# Substitutions in a minibinder against a Devosia DUF6894 protein

The target was a DUF6894 domain-containing protein from Devosia.

Target sequence: MRYYFDIFDGTGWARDDIGVECASDQQARYQAVLALTELARDLLPPDGSTKELNIRVRLHEELAFSVRLSFDTSAGPALVDPSVMR

Starting binder: SPISEEELRELIKLRIILNLLNFIMERIRELIEEMEFDEDAKEQYENLYNRIKEIKNKDDDPKDLVEEAKELLKEAREKLEEIEERRRARQ

All structures and effects came from comparing computer predictions of the interface, not from measurements.

## Step 1: I16->Q + F23->D

In the binder's first helix, I16 lay against target I7, L39 and I55, while F23 covered target I7 and loop residues D9, G12, W13 and A14. The variant was a far poorer predicted binder and could not be placed reliably. Polar groups probably suited these largely nonpolar contacts badly, and the parent sequence stood.

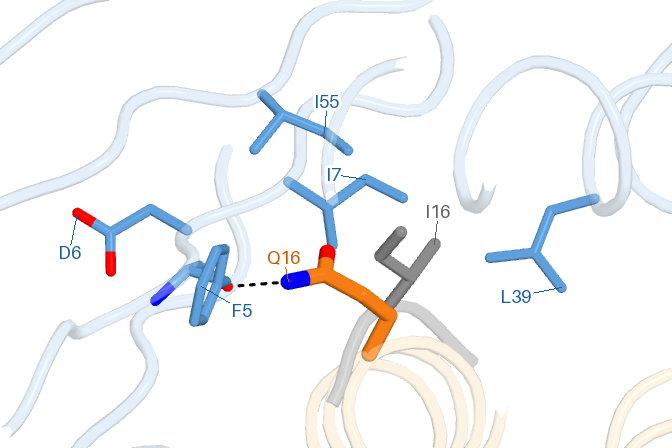
I16->Q near target I7, L39 and I55, with the old side chain gray, the new one orange and target residues blue. Throughout, dashed lines are the polar contacts of just the one model drawn; some don't hold up in repeat predictions, and the text doesn't count them.

## Step 2: L8->F + F23->E

Binder L8, early in the first helix, touched target C22, Q27 and Q31, and F23 covered the target loop. The pair came out behind in the prediction. F8 traded target Q27 for V20, while E23 kept only target A14. Lost loop coverage may explain this, though neither substitution was tested alone.

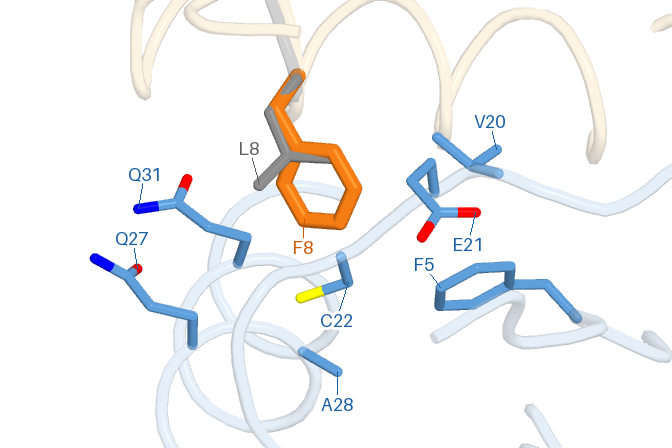
L8->F beside target V20, C22, Q27 and Q31.

## Step 3: N19->R

Binder N19 hydrogen-bonded to the backbone of target F5 and touched I7 and A14. Predicted binding was weaker with arginine. It formed a salt bridge with target D16 and bonded to the backbone of target R15, but these apparently did not make up for the small amide's original bond.

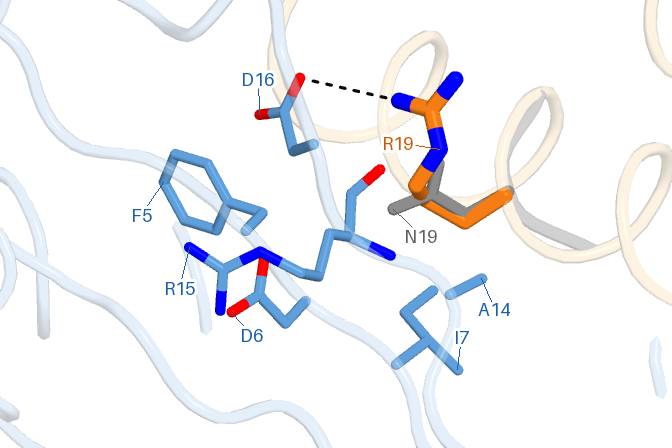
N19->R among target F5, A14, R15 and D16.

## Step 4: R9->V + R15->K

Binder R9 bonded to target Q31 and paired with E38. Binder R15 paired with target D16 and lay along F5 and I18 through V20. The variant was predicted to bind much more weakly, and its placement was uncertain. Valine cannot form a salt bridge and lysine lacks arginine's broad, flat tip, so either could have contributed.

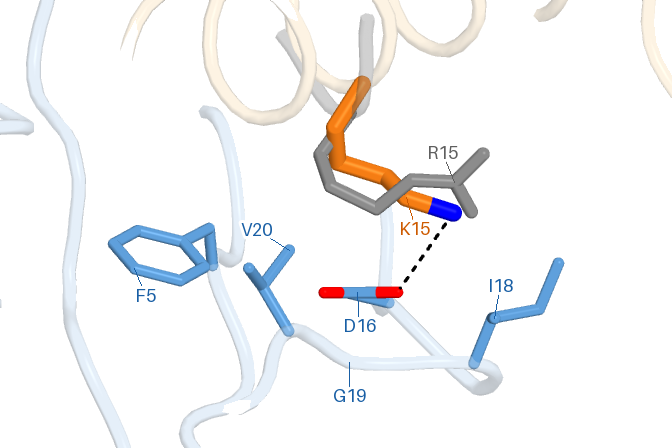
R15->K near target D16, I18 and V20.

## Step 5: R9->I + I12->V

Binder R9 paired with target E38, and I12 nestled among target F5, V20, Q31, A32 and A35. This combination fell far behind in the prediction, with no dependable arrangement of the complex. Removing the charge pair, underfilling the pocket, or both may have been responsible.

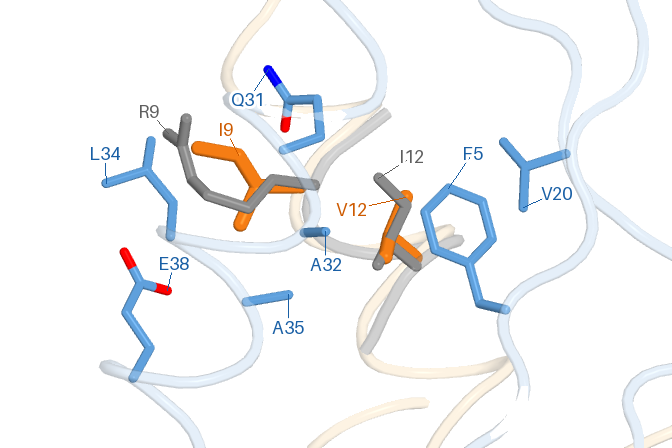
R9->I + I12->V with target F5, V20, Q31, A35 and E38.

## Step 6: E5->Y + K13->Y

Binder E5 grazed target Q27 and Q31, while K13 rested on target A35 and L39 and paired with E38. The tyrosines made a poorer predicted binder. Y5 hardly reached the target. Y13 hydrogen-bonded to target D42 and the E38 backbone, but its salt bridge was gone, as was binder R9's bond to target Q31. Those losses may have outweighed the gains.

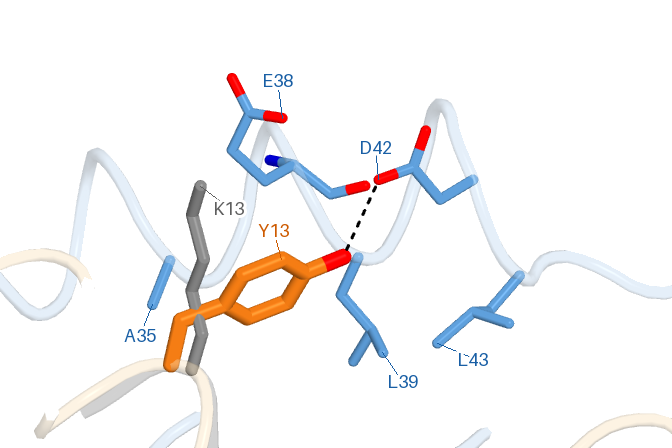
K13->Y beside target A35, E38, L39 and D42.

## Step 7: L8->K + I17->Q

Binder L8 met target C22, Q27 and Q31, and I17 met target L39. Predicted binding became much weaker. K8 hydrogen-bonded to target Q27 but left the other two, while Q17 still reached target L39. Reduced hydrophobic contact at either position was a plausible cause.

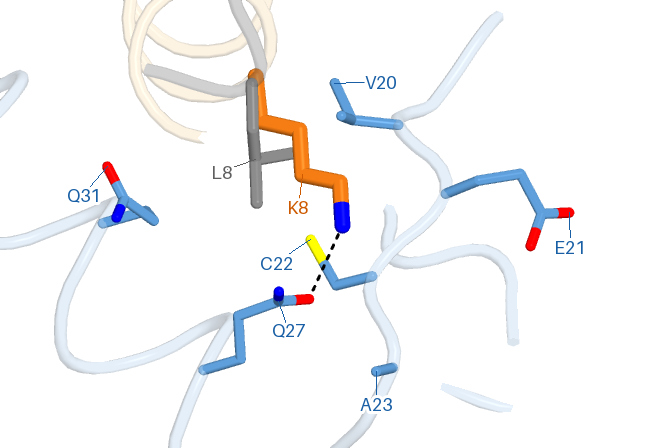
L8->K near target C22, Q27 and Q31.

## Step 8: K13->W + R15->Y

Binder K13 and R15 formed salt bridges with target E38 and D16, respectively. With aromatics in their place, the design came out far behind in the prediction and had no trustworthy binding position. The bulky, neutral rings probably matched these acidic sites less well than flexible cations did.

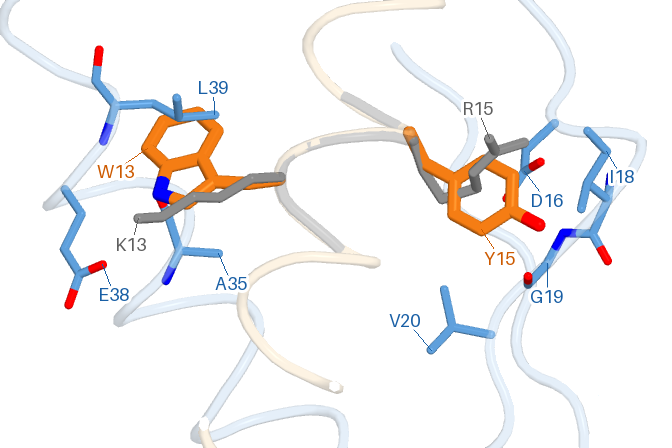
K13->W + R15->Y, laid onto the earlier design's pose, near target D16, I18, E38 and L39.

## Step 9: R15->M

Binder R15 spanned target F5, D16, I18, G19 and V20. Methionine was predicted to bind more weakly. It retained only target D16 and I18, without a salt bridge, suggesting that a flexible nonpolar chain could not replace arginine's reach and polar tip.

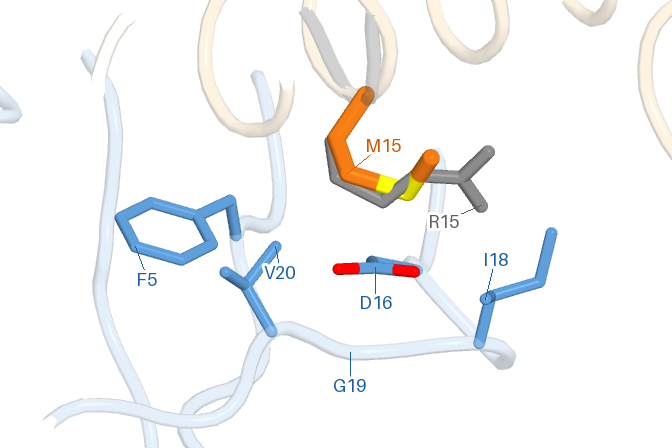
R15->M with target F5, D16, I18, G19 and V20.

## Step 10: F23->Y + F37->G

Binder F23 covered target I7, D9 and G12 through A14, whereas F37, in a binder loop, had no consistent target contact. The result was a far better predicted binder and became the parent sequence.

Y23 touched just target G12 and A14, and G37 still had no regular partner. Binder E5 gained a hydrogen bond to target Q31 and binder L20 reached target D9, but binder R15 lost its salt bridge and L11 and I12 lost some packing. These contacts did not readily explain so large a gain, and neither substitution could be credited alone.

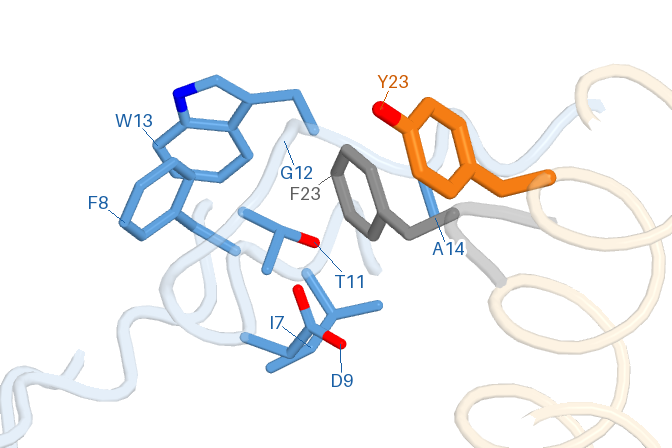
F23->Y beside target I7, D9, G12, W13 and A14.

## Step 11: L20->S

In the new parent sequence, binder L20 leaned on target I7 and D9. Serine made predicted binding much weaker. It only brushed target I7 and L43, probably leaving a hydrophobic patch poorly covered, even though binder R15 regained its salt bridge.

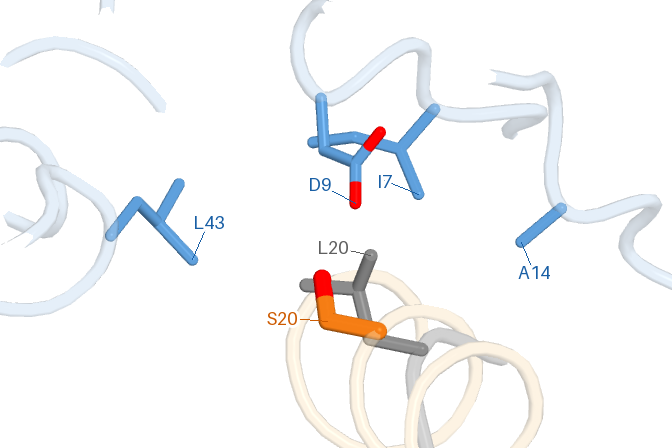
L20->S near target I7, D9 and L43.

## Step 12: R15->H

Binder R15 now lay along target D16, I18 and V20. The histidine variant finished far behind in the prediction. It kept those neighbors and added hydrogen bonds to target D16 and the G19 backbone, so the contacts did not explain the result. Losing positive charge may have mattered.

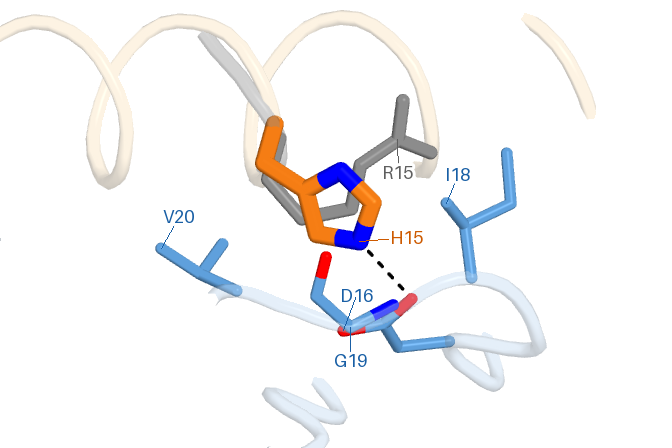
R15->H among target D16, I18, G19 and V20.

## Step 13: L20->I

Binder L20, against target I7 and D9, was exchanged for its isomer. The design was predicted to bind more weakly. I20 kept target I7 but touched L43 instead of D9, suggesting that where the side chain branched mattered even at equal size.

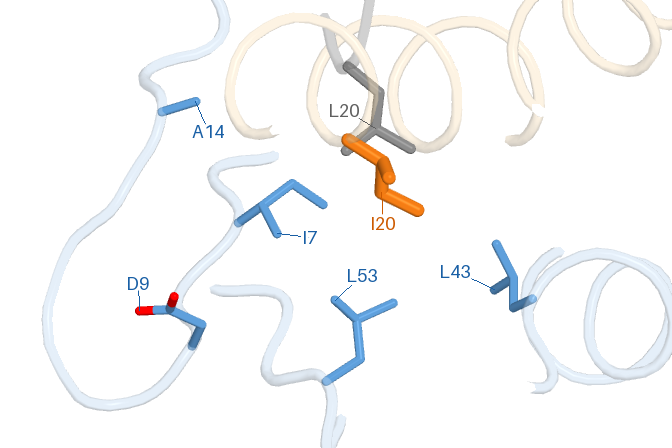
L20->I beside target I7, D9 and L43.

## Step 14: L20->F

An aromatic ring replaced the same leucine beside target I7 and D9. This gave a much poorer predicted binder. F20 also exchanged target D9 for L43. Together with serine and isoleucine, it implied a preference for leucine's shape over hydrophobicity alone.

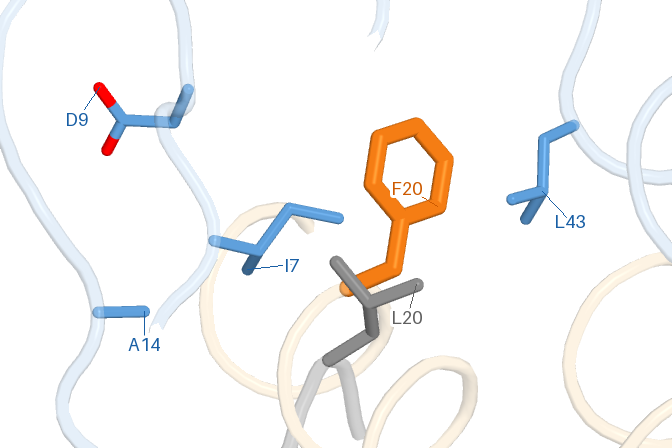
L20->F with target I7, D9, A14 and L43.

## Step 15: I16->L

Binder I16 occupied the hydrophobic cluster of target I7, L39 and I55. The leucine variant was predicted to bind more tightly and became the parent sequence. Its partners were unchanged, so the gain may have reflected a subtly better fit or leucine's greater tendency to form a helix.

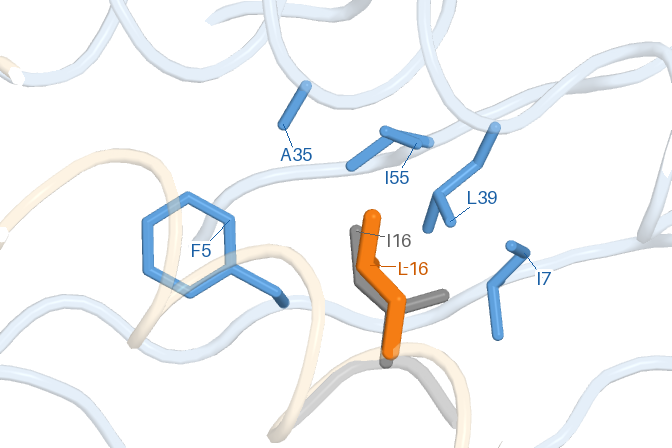
I16->L among target I7, L39 and I55.

## Step 16: N19->R + V66->F

Binder N19 bonded to the target's F5 backbone and touched D16, while V66, in the binder's third helix, skimmed target L39. Predicted binding was far weaker. F66 settled against target L39, but R19 lost the backbone bond, and binder K13 and R15 lost packing. Step 3 made arginine a likely contributor, while phenylalanine's share stayed unknown.

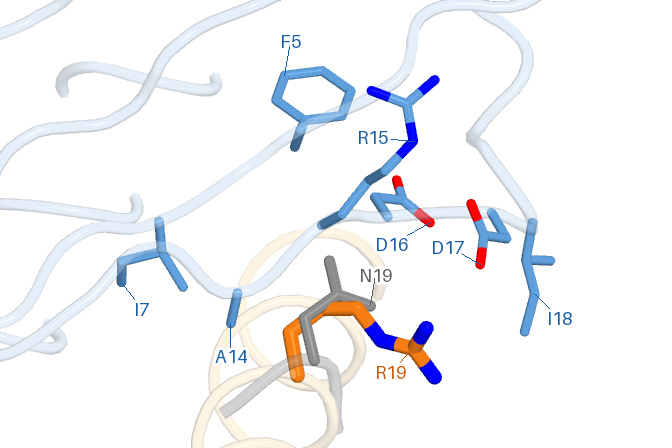
N19->R near target F5, I7 and D16.

## Step 17: K70->E

Binder K70, also in the third helix, formed a salt bridge with target D42. Reversing its charge left the design behind in the prediction. E70 touched target L39 but sat close to D42, probably turning attraction into repulsion.

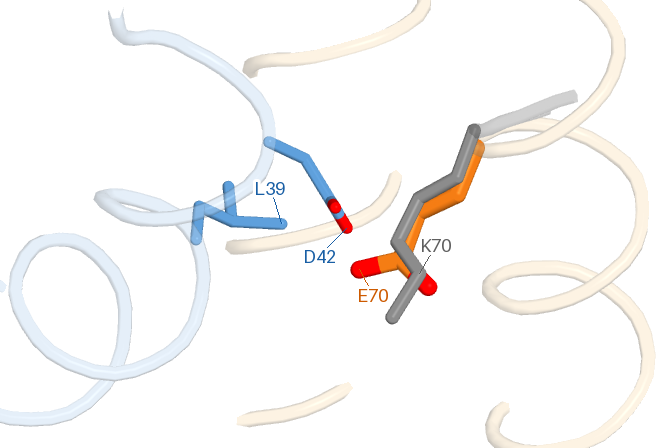
K70->E beside target L39 and D42.

## Step 18: L8->Y + K70->Y

Binder L8 contacted target C22, Q27 and Q31, and K70 paired with target D42. The variant was a poorer predicted binder. Y8 kept only target Q27, while Y70 replaced the salt bridge with a hydrogen bond to the target's D42 backbone. Either loss could have been responsible.

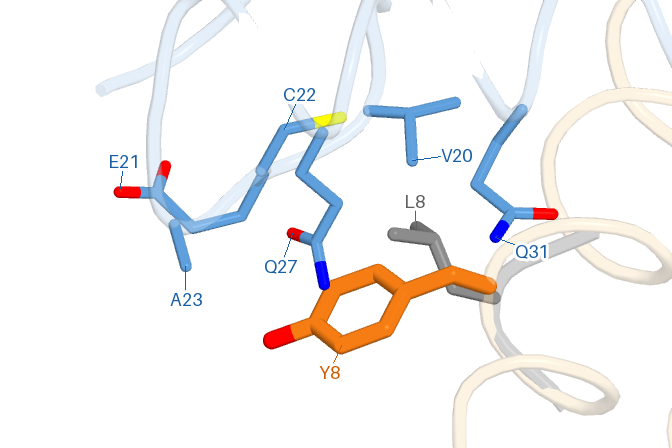
L8->Y with target C22, Q27 and Q31.

## Step 19: R9->Y + K70->F

Binder R9 and K70 paired with target E38 and D42, respectively. The prediction put their replacements far behind. Y9 hydrogen-bonded to target E38 and F70 lay against target L39 and D42, but neutral rings apparently could not compensate for the missing salt bridges.

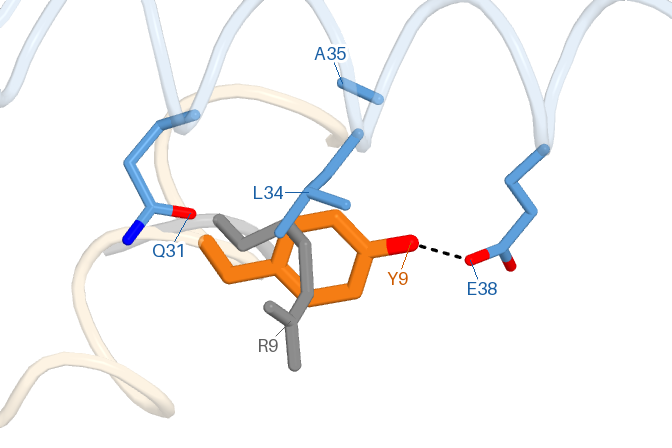
R9->Y near target L34, A35 and E38.

## The resulting design and what the target favored

The best design carried I16->L + F23->Y + F37->G and was a far better predicted binder than the start, with a confidently modelled interface.

Final sequence: SPISEEELRELIKLRLILNLLNYIMERIRELIEEMEGDEDAKEQYENLYNRIKEIKNKDDDPKDLVEEAKELLKEAREKLEEIEERRRARQ

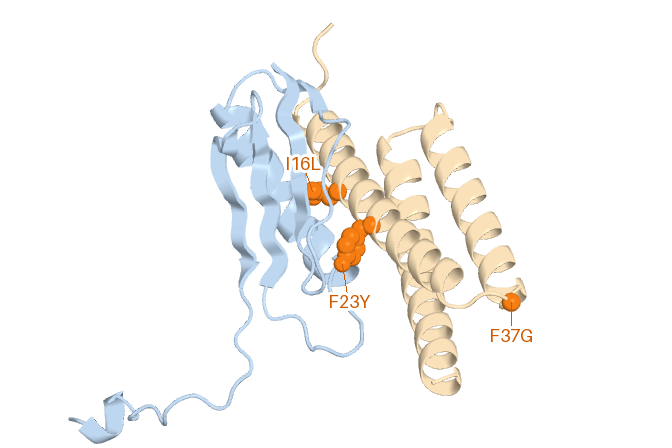
The final complex, with the target pale blue, the binder pale orange and side chains that differ from the start as orange spheres.

The predictions favored an aliphatic stripe along the binder's first helix: L8 by target C22, I12 between target F5 and A35, L16 among target I7, L39 and I55, and L20 by target I7 and D9. Single substitutions favored leucine over isoleucine at both 16 and 20. Binder Y23, on the target loop, was favored together with G37.

Around that stripe, the predictions preferred binder N19 for its bond to the target backbone, and positive side chains facing acids: binder R9 and K13 at target E38, binder R15 near target D16, and binder K70 at target D42. Evidence for positions 8, 9, 12 and 13 came only from paired substitutions. The predictions argued against polar or bulky replacements in the aliphatic stripe and against neutralizing or reversing those charges, even when new hydrogen bonds appeared.